Researcher: The target is Stage 0 sporulation protein M from Halobacillus, possibly just one domain of it: MKKIDGQLTLEYDTTINSIEKIPKASFRMFKRNNKGGVTVLAKLFSWFGPGLPKVDLVLSKTTYTPGDQVTGAFHLKGGVSQQTIQRLECDLMKKTPGAKPHLILPVTTVLMNRELEPKEESKYPFHFVLPKSIDLKDSQATYHLHTKLVLKNDVKTSDIDEINIQVC

The starting design is an 85-residue minibinder: DNLKITLTIDFYEDRVINTLSVKIGKKEKIVEKTYKSPSKVNEELFNLLAPKIIELIRKGVPFLNIVKIIIKETKEYIEEAKKRQ

Folding the sequences together gives this model.
Amino acid sequence: MKKIDGQLTLEYDTTINSIEKIPKASFRMFKRNNKGGVTVLAKLFSWFGPGLPKVDLVLSKTTYTPGDQVTGAFHLKGGVSQQTIQRLECDLMKKTPGAKPHLILPVTTVLMNRELEPKEESKYPFHFVLPKSIDLKDSQATYHLHTKLVLKNDVKTSDIDEINIQVC
Amino acid sequence: DNLKITLTIDFYEDRVINTLSVKIGKKEKIVEKTYKSPSKVNEELFNLLAPKIIELIRKGVPFLNIVKIIIKETKEYIEEAKKRQ
Repeated sequence: MKKIDGQLTLEYDTTINSIEKIPKASFRMFKRNNKGGVTVLAKLFSWFGPGLPKVDLVLSKTTYTPGDQVTGAFHLKGGVSQQTIQRLECDLMKKTPGAKPHLILPVTTVLMNRELEPKEESKYPFHFVLPKSIDLKDSQATYHLHTKLVLKNDVKTSDIDEINIQVC
Repeated sequence: DNLKITLTIDFYEDRVINTLSVKIGKKEKIVEKTYKSPSKVNEELFNLLAPKIIELIRKGVPFLNIVKIIIKETKEYIEEAKKRQ
């Protein structure tokens, strides 16, 4: 990836009360707790285009040991209009506070190149084996499955699920 | 549940990427839109948006309204610039 020439970040966080600018510019604001979760999400994402398709990864459990089989399914739901899906990707990521997420394993890529009809519901089985080599020494690290649905019109939607990986 | 909403605009020499992230507790949903655009347009847009964000914050515009404005202005500026190429 080429060097970033600039960045602007505007952030709202109910757990942090500051405005912050990174070398390439960023902003952060706080407000009292707000309870309008699901409706707020749909409205916010509609600003990128009306009624985007959704992807959710549903797992059989949330806690694992290295070497375990991880099983579940991707649940796709069509938006308000027909959209072309190029592919679905899922990656296992490690996140350490203060650092960018680090790729551990590209779990899957499904080349779809298909039309997803309005309100269509589709499920795709999901499974992989957690690498035995996962280094759990960093007690502050968190692990995530990052599911990405890539649309033809240069829009990507992502669903990020934290999983607990432990010894024993 | 804790709520975190992040709008990020990344400026590259050949593109601008708008990313909106909404995190509620441990669940995060992200939408990303990429605009292919030349370096000159991207630099002009950065210089336009940075002071605009500051102005909107100083006027006390609600956070979500700022996000909506900036998403809209990014799209419209790049689309208008493409018509002049």

Where does it sit?

Modeller: Its first strand pairs with the target's backbone around G6 to Y12, and its third with D154 to I160. Its sheet and second helix cover the target's helical L41, L44, F45, W47 and F48. All structures and binding effects here are computed predictions, not measurements.

Researcher: In the first trial, would F11Y+L20H loosen the binder's grip?

Modeller: No, the predicted grip stays about the same. Both mutations preserve packing: Y11, in the first strand, against the target's G6 and L8, and H20, in the second, against its L44, F45 and F48. The starting design remains the incumbent, our best so far.

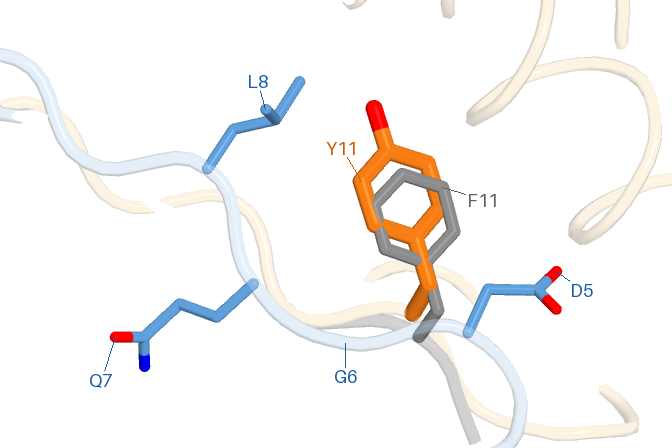
F11Y beside target D5, G6, Q7 and L8, with the old side chain gray, the new one orange and target residues blue. Dashes in these pictures mark polar contacts in a single prediction; the description keeps to bonds found in a majority of the models.

Researcher: Would I9Y+I30A disrupt binding?

Modeller: No, it enhances predicted binding, and both mutations enter the incumbent. Y9 keeps its backbone hydrogen bond to target L8. In the third strand, A30 keeps its backbone bond to target S158 but gives up isoleucine's packing on S158 and I160. Binder K75 also gains a bond to the backbone of target W47. Less bulk may let the strands settle together, though either mutation could be responsible.

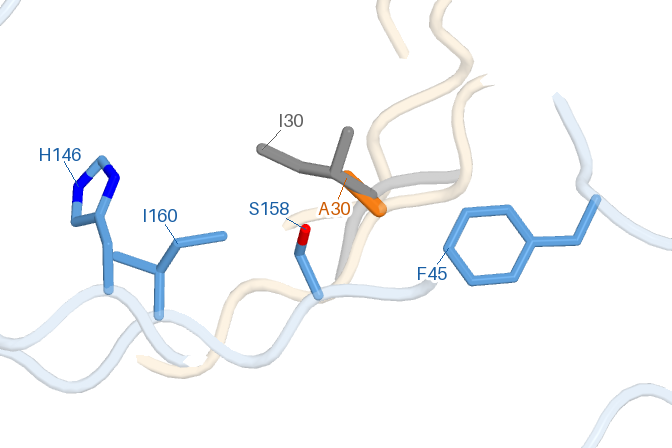
I30A near target F45, H146, S158 and I160.

Researcher: Does S21G+K29L weaken or strengthen binding?

Modeller: It weakens predicted binding greatly. Leucine still packs on target F45, but cannot form lysine's salt bridges to target D56 and D159. Position 21 makes no lasting contact either way, although glycine could destabilize the binder's second strand.

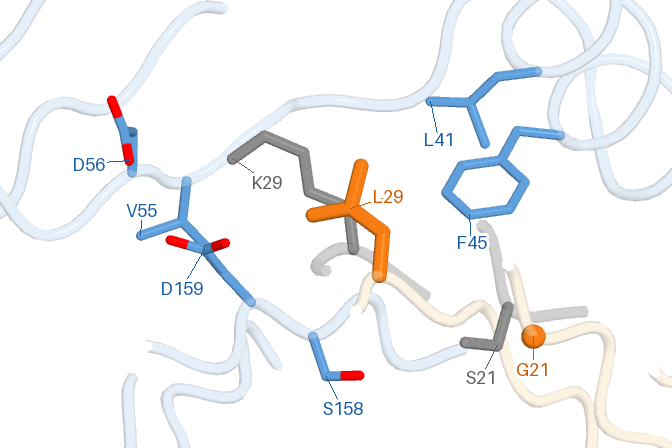
S21G and K29L, with target F45, D56 and D159 among the residues shown.

Researcher: Is R15K+A30I worth synthesizing for tighter binding?

Modeller: No, it is predicted to bind worse. K15 no longer touches target K2, a like charge that arginine sat against. I30 regains packing on target I160, so added contact need not mean a better fit. With Y9 still present, this hints that alanine matters, but R15K clouds the comparison.

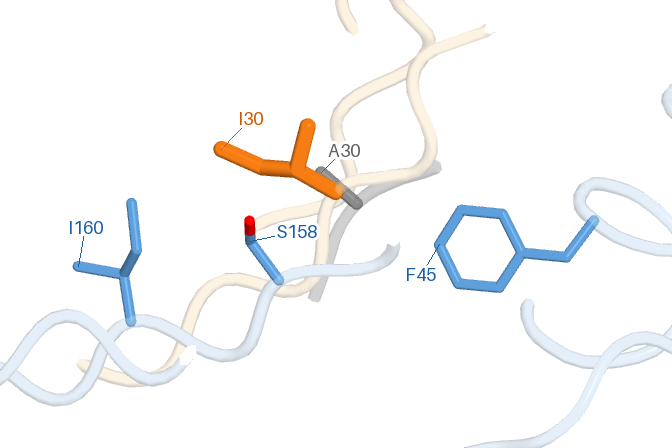
A30I near target F45, S158 and I160.

Researcher: Would you keep L3M+I54E or drop it?

Modeller: Keep it; predicted binding improves, making this the incumbent. At the start of the first strand, M3 retains backbone bonding to target T14 but loses leucine's packing on target Y12. E54, in the first helix, touches target F27 as isoleucine did. These contacts don't explain the gain.

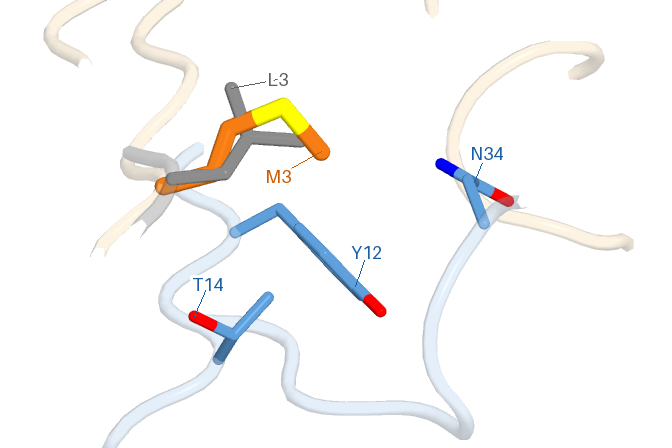
L3M near target Y12, T14 and N34.

Researcher: How does G60N+L64I affect recognition of the target?

Modeller: Modelled recognition is essentially the same, so the incumbent stays. Loop position 60 has no persistent contact before or after. In the second helix, I64 keeps leucine's contact with target L44 and adds W47, a hydrophobic swap on a hydrophobic surface.

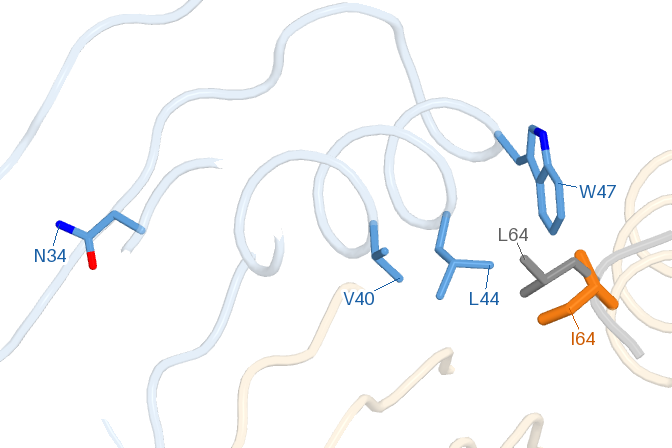
L64I near target V40, L44 and W47.

Researcher: Would the binder lose grip with E13A+K68Y?

Modeller: No, its predicted grip holds steady. Loop residue E13 rests against target K2, while alanine only grazes K2, K3 and I4. Y68 lies against target W47 as lysine did, and the pair brings no evident benefit.

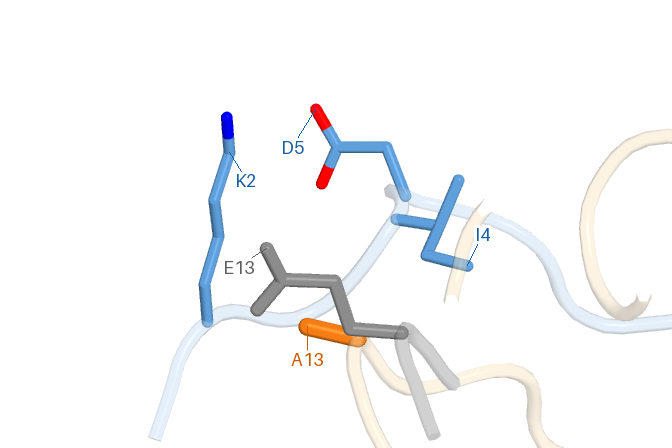
E13A near target K2, I4 and D5.

Researcher: Would M3S+F63L disrupt binding?

Modeller: No, binding looks undisturbed in the prediction. S3 switches its backbone bond from target T14 to N33. In the second helix, L63 leaves phenylalanine's target partners L10, E11 and Y12 for L8 and K31, retaining M29. This region seems able to rearrange.

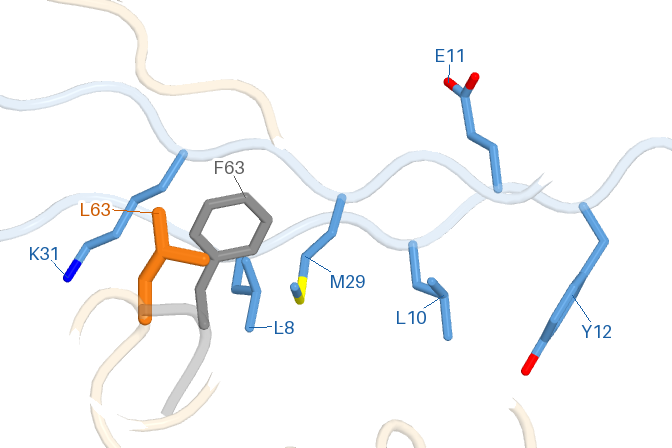
F63L among target L8, L10, E11, Y12, M29 and K31.

Researcher: Does E28F+T34D strengthen binding or weaken it?

Modeller: Predicted binding is much weaker. Both third-strand positions keep their backbone bonds, F28 to target I160, on which it still packs, and D34 to target D154. Binder K29 loses a bond to the backbone of target V55. Repulsion between D34 and target D154 is plausible, but the contacts alone don't account for so large a drop.

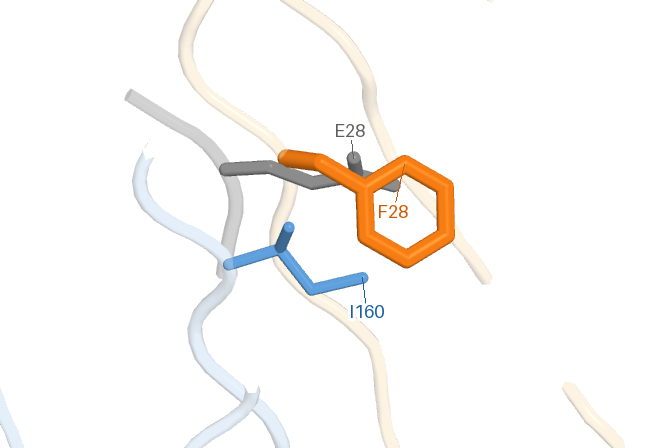
E28F beside target I160.

Researcher: Is A30D+K68M worth making?

Modeller: No, binding is expected to be worse. M68 still meets target W47, and D30 keeps the backbone bond to target S158. However, neighbouring binder K29 loses its links to target V55 and D56. Aspartate adds bulk and charge near an acidic stretch of the target, which may unsettle this strand.

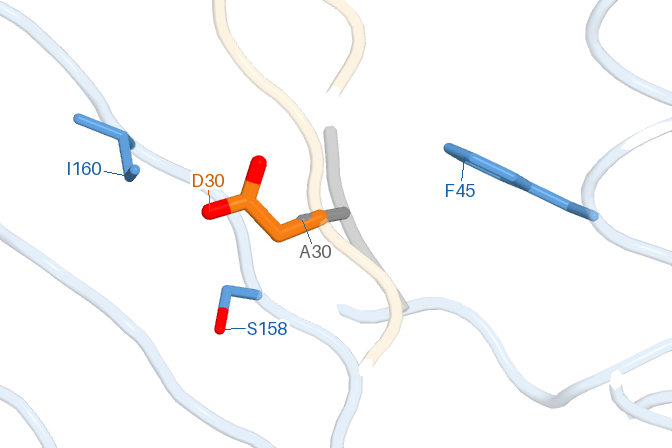
A30D near target F45, S158 and I160.

Researcher: Keep or drop N2L+A30L?

Modeller: Drop it; predicted binding suffers badly. L2, near the binder's tip, touches target T15 as asparagine did. L30 adds packing on target S158 and I160, while the binder's first strand loses contacts with target E11, Y12 and T14. Every replacement of A30 so far accompanies a decline, suggesting limited room, though each comes with another mutation.

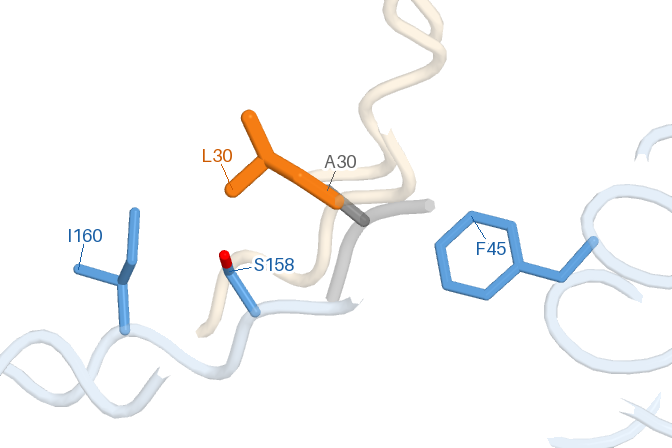
A30L near target F45, S158 and I160.

Researcher: What does I66E+K75R do to recognition?

Modeller: Predicted recognition suffers severely, and the binder can't be placed reliably. In the incumbent's second helix, I66 packs on target L10 and M29, and K75 bonds to the backbone of target W47. Putting a charge against that greasy patch is the likelier culprit, but the new contacts are unknown.

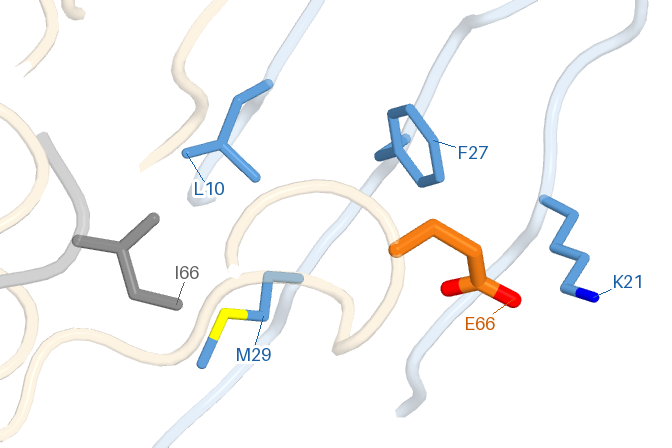
I66E laid onto the earlier design's pose, near target L10, K21, F27 and M29.

Researcher: Would E13R+L64V loosen the grip?

Modeller: No, the modelled grip is about the same. R13 moves from target K2 to I4, and V64 from target L44 to W47. The loop apparently tolerates a charge reversal, and the helix a smaller hydrophobic residue.

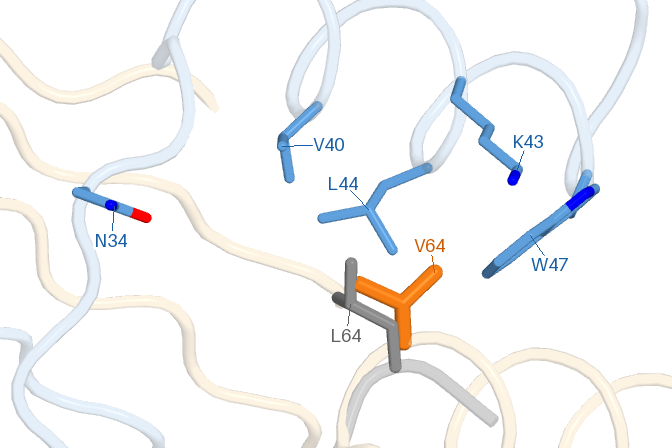
L64V near target V40, K43, L44 and W47.

Researcher: Would Y9L+F11L disrupt binding?

Modeller: No, predicted binding is largely undisturbed. L9 keeps the backbone bond to target L8 and adds packing there. L11 shifts its backbone bond from target G6 to I4, and its packing from G6 and L8 to I4 and G6. Neither aromatic ring seems essential while the strands stay paired.

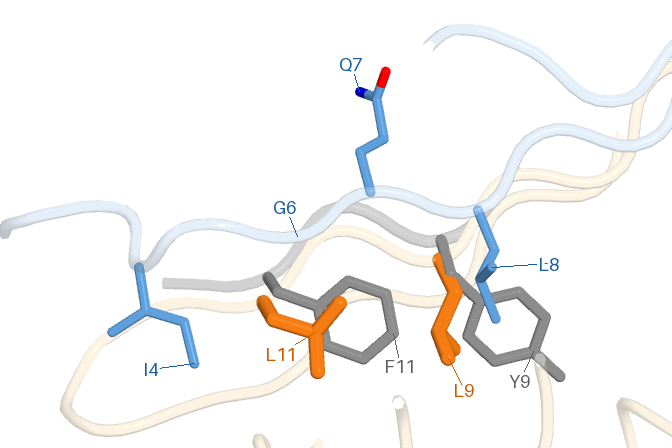
Y9L and F11L beside target I4, G6, Q7 and L8.

Researcher: Is binding weaker or stronger with D14N+E32Q?

Modeller: Weaker, according to the prediction. Loop residue N14 gains contact with target M1, where aspartate had no regular partner. In the third strand, Q32 keeps the backbone bond to target K156 but loses glutamate's packing there and its salt bridge to target K148. Removing a negative charge beside those lysines probably contributes.

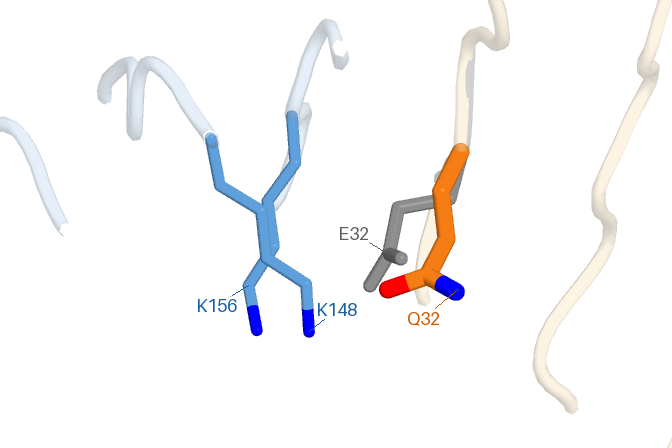
E32Q near target K148 and K156.

Researcher: Is L7I+K27G worth synthesizing?

Modeller: No, it is predicted to bind far worse, with no trustworthy placement on the target. In the incumbent, L7 pairs with the backbone of target L10, and K27 forms salt bridges with target D56, D159 and D161. Glycine removes that charge and may loosen the third strand, though isoleucine's branching could also matter.

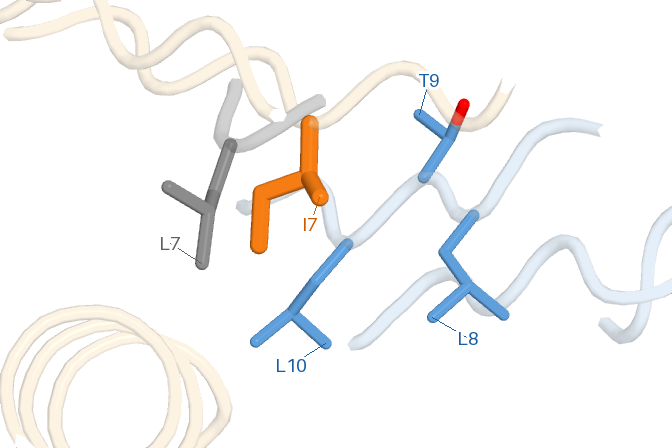
L7I laid onto the earlier design's pose, beside target L8, T9 and L10.

Researcher: Would you keep K36Y+F46Y?

Modeller: Keep it; predicted binding improves, and it becomes the incumbent. In the third strand, Y36 trades lysine's salt bridge to target D154 for packing on that residue. In the first helix, Y46 keeps phenylalanine's contact with target L8 but loses A25, while binder A50 gains contact with L8. A snugger fit is possible, but neither mutation can be singled out.

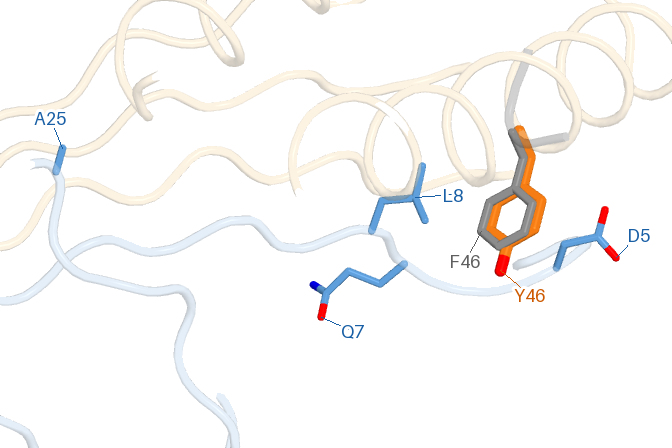
F46Y near target D5, Q7, L8 and A25.

Researcher: Which design is best overall?

Modeller: That last one, carrying L3M+I9Y+I30A+K36Y+F46Y+I54E. It has a confidently modelled interface and is predicted to bind far better than the start: DNMKITLTYDFYEDRVINTLSVKIGKKEKAVEKTYYSPSKVNEELYNLLAPKIEELIRKGVPFLNIVKIIIKETKEYIEEAKKRQ

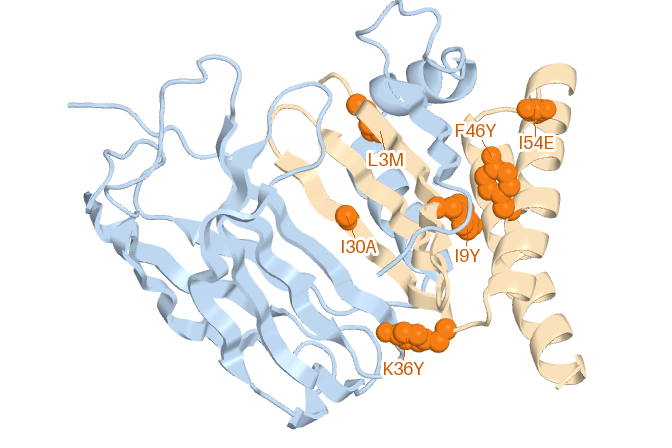
The final complex, with the target pale blue, the binder pale orange and side chains that differ from the start as orange spheres.

Researcher: So what does this target want from a binder?

Modeller: The predictions favor backbone pairing along both target strands, through binder positions 5, 7, 9 and 11 on one side and 28, 30, 32 and 34 on the other. They favor lysines at 27 and 29 facing the target's aspartates, glutamate at 32 facing its K148, and a small alanine at 30. Largely hydrophobic side chains at binder 20, 22, 31, 64, 67 and 71 cover the target's helical patch, with I66 against target L10. Binder positions 9, 11, 13 and 64 look flexible in their choice of residue.

The predictions disfavor removing the charges at 27, 29 or 32, enlarging 30, charging 66, putting glycine in the strands, and combining phenylalanine at 28 with aspartate at 34. Because the mutations come in pairs, each single-position preference remains an inference.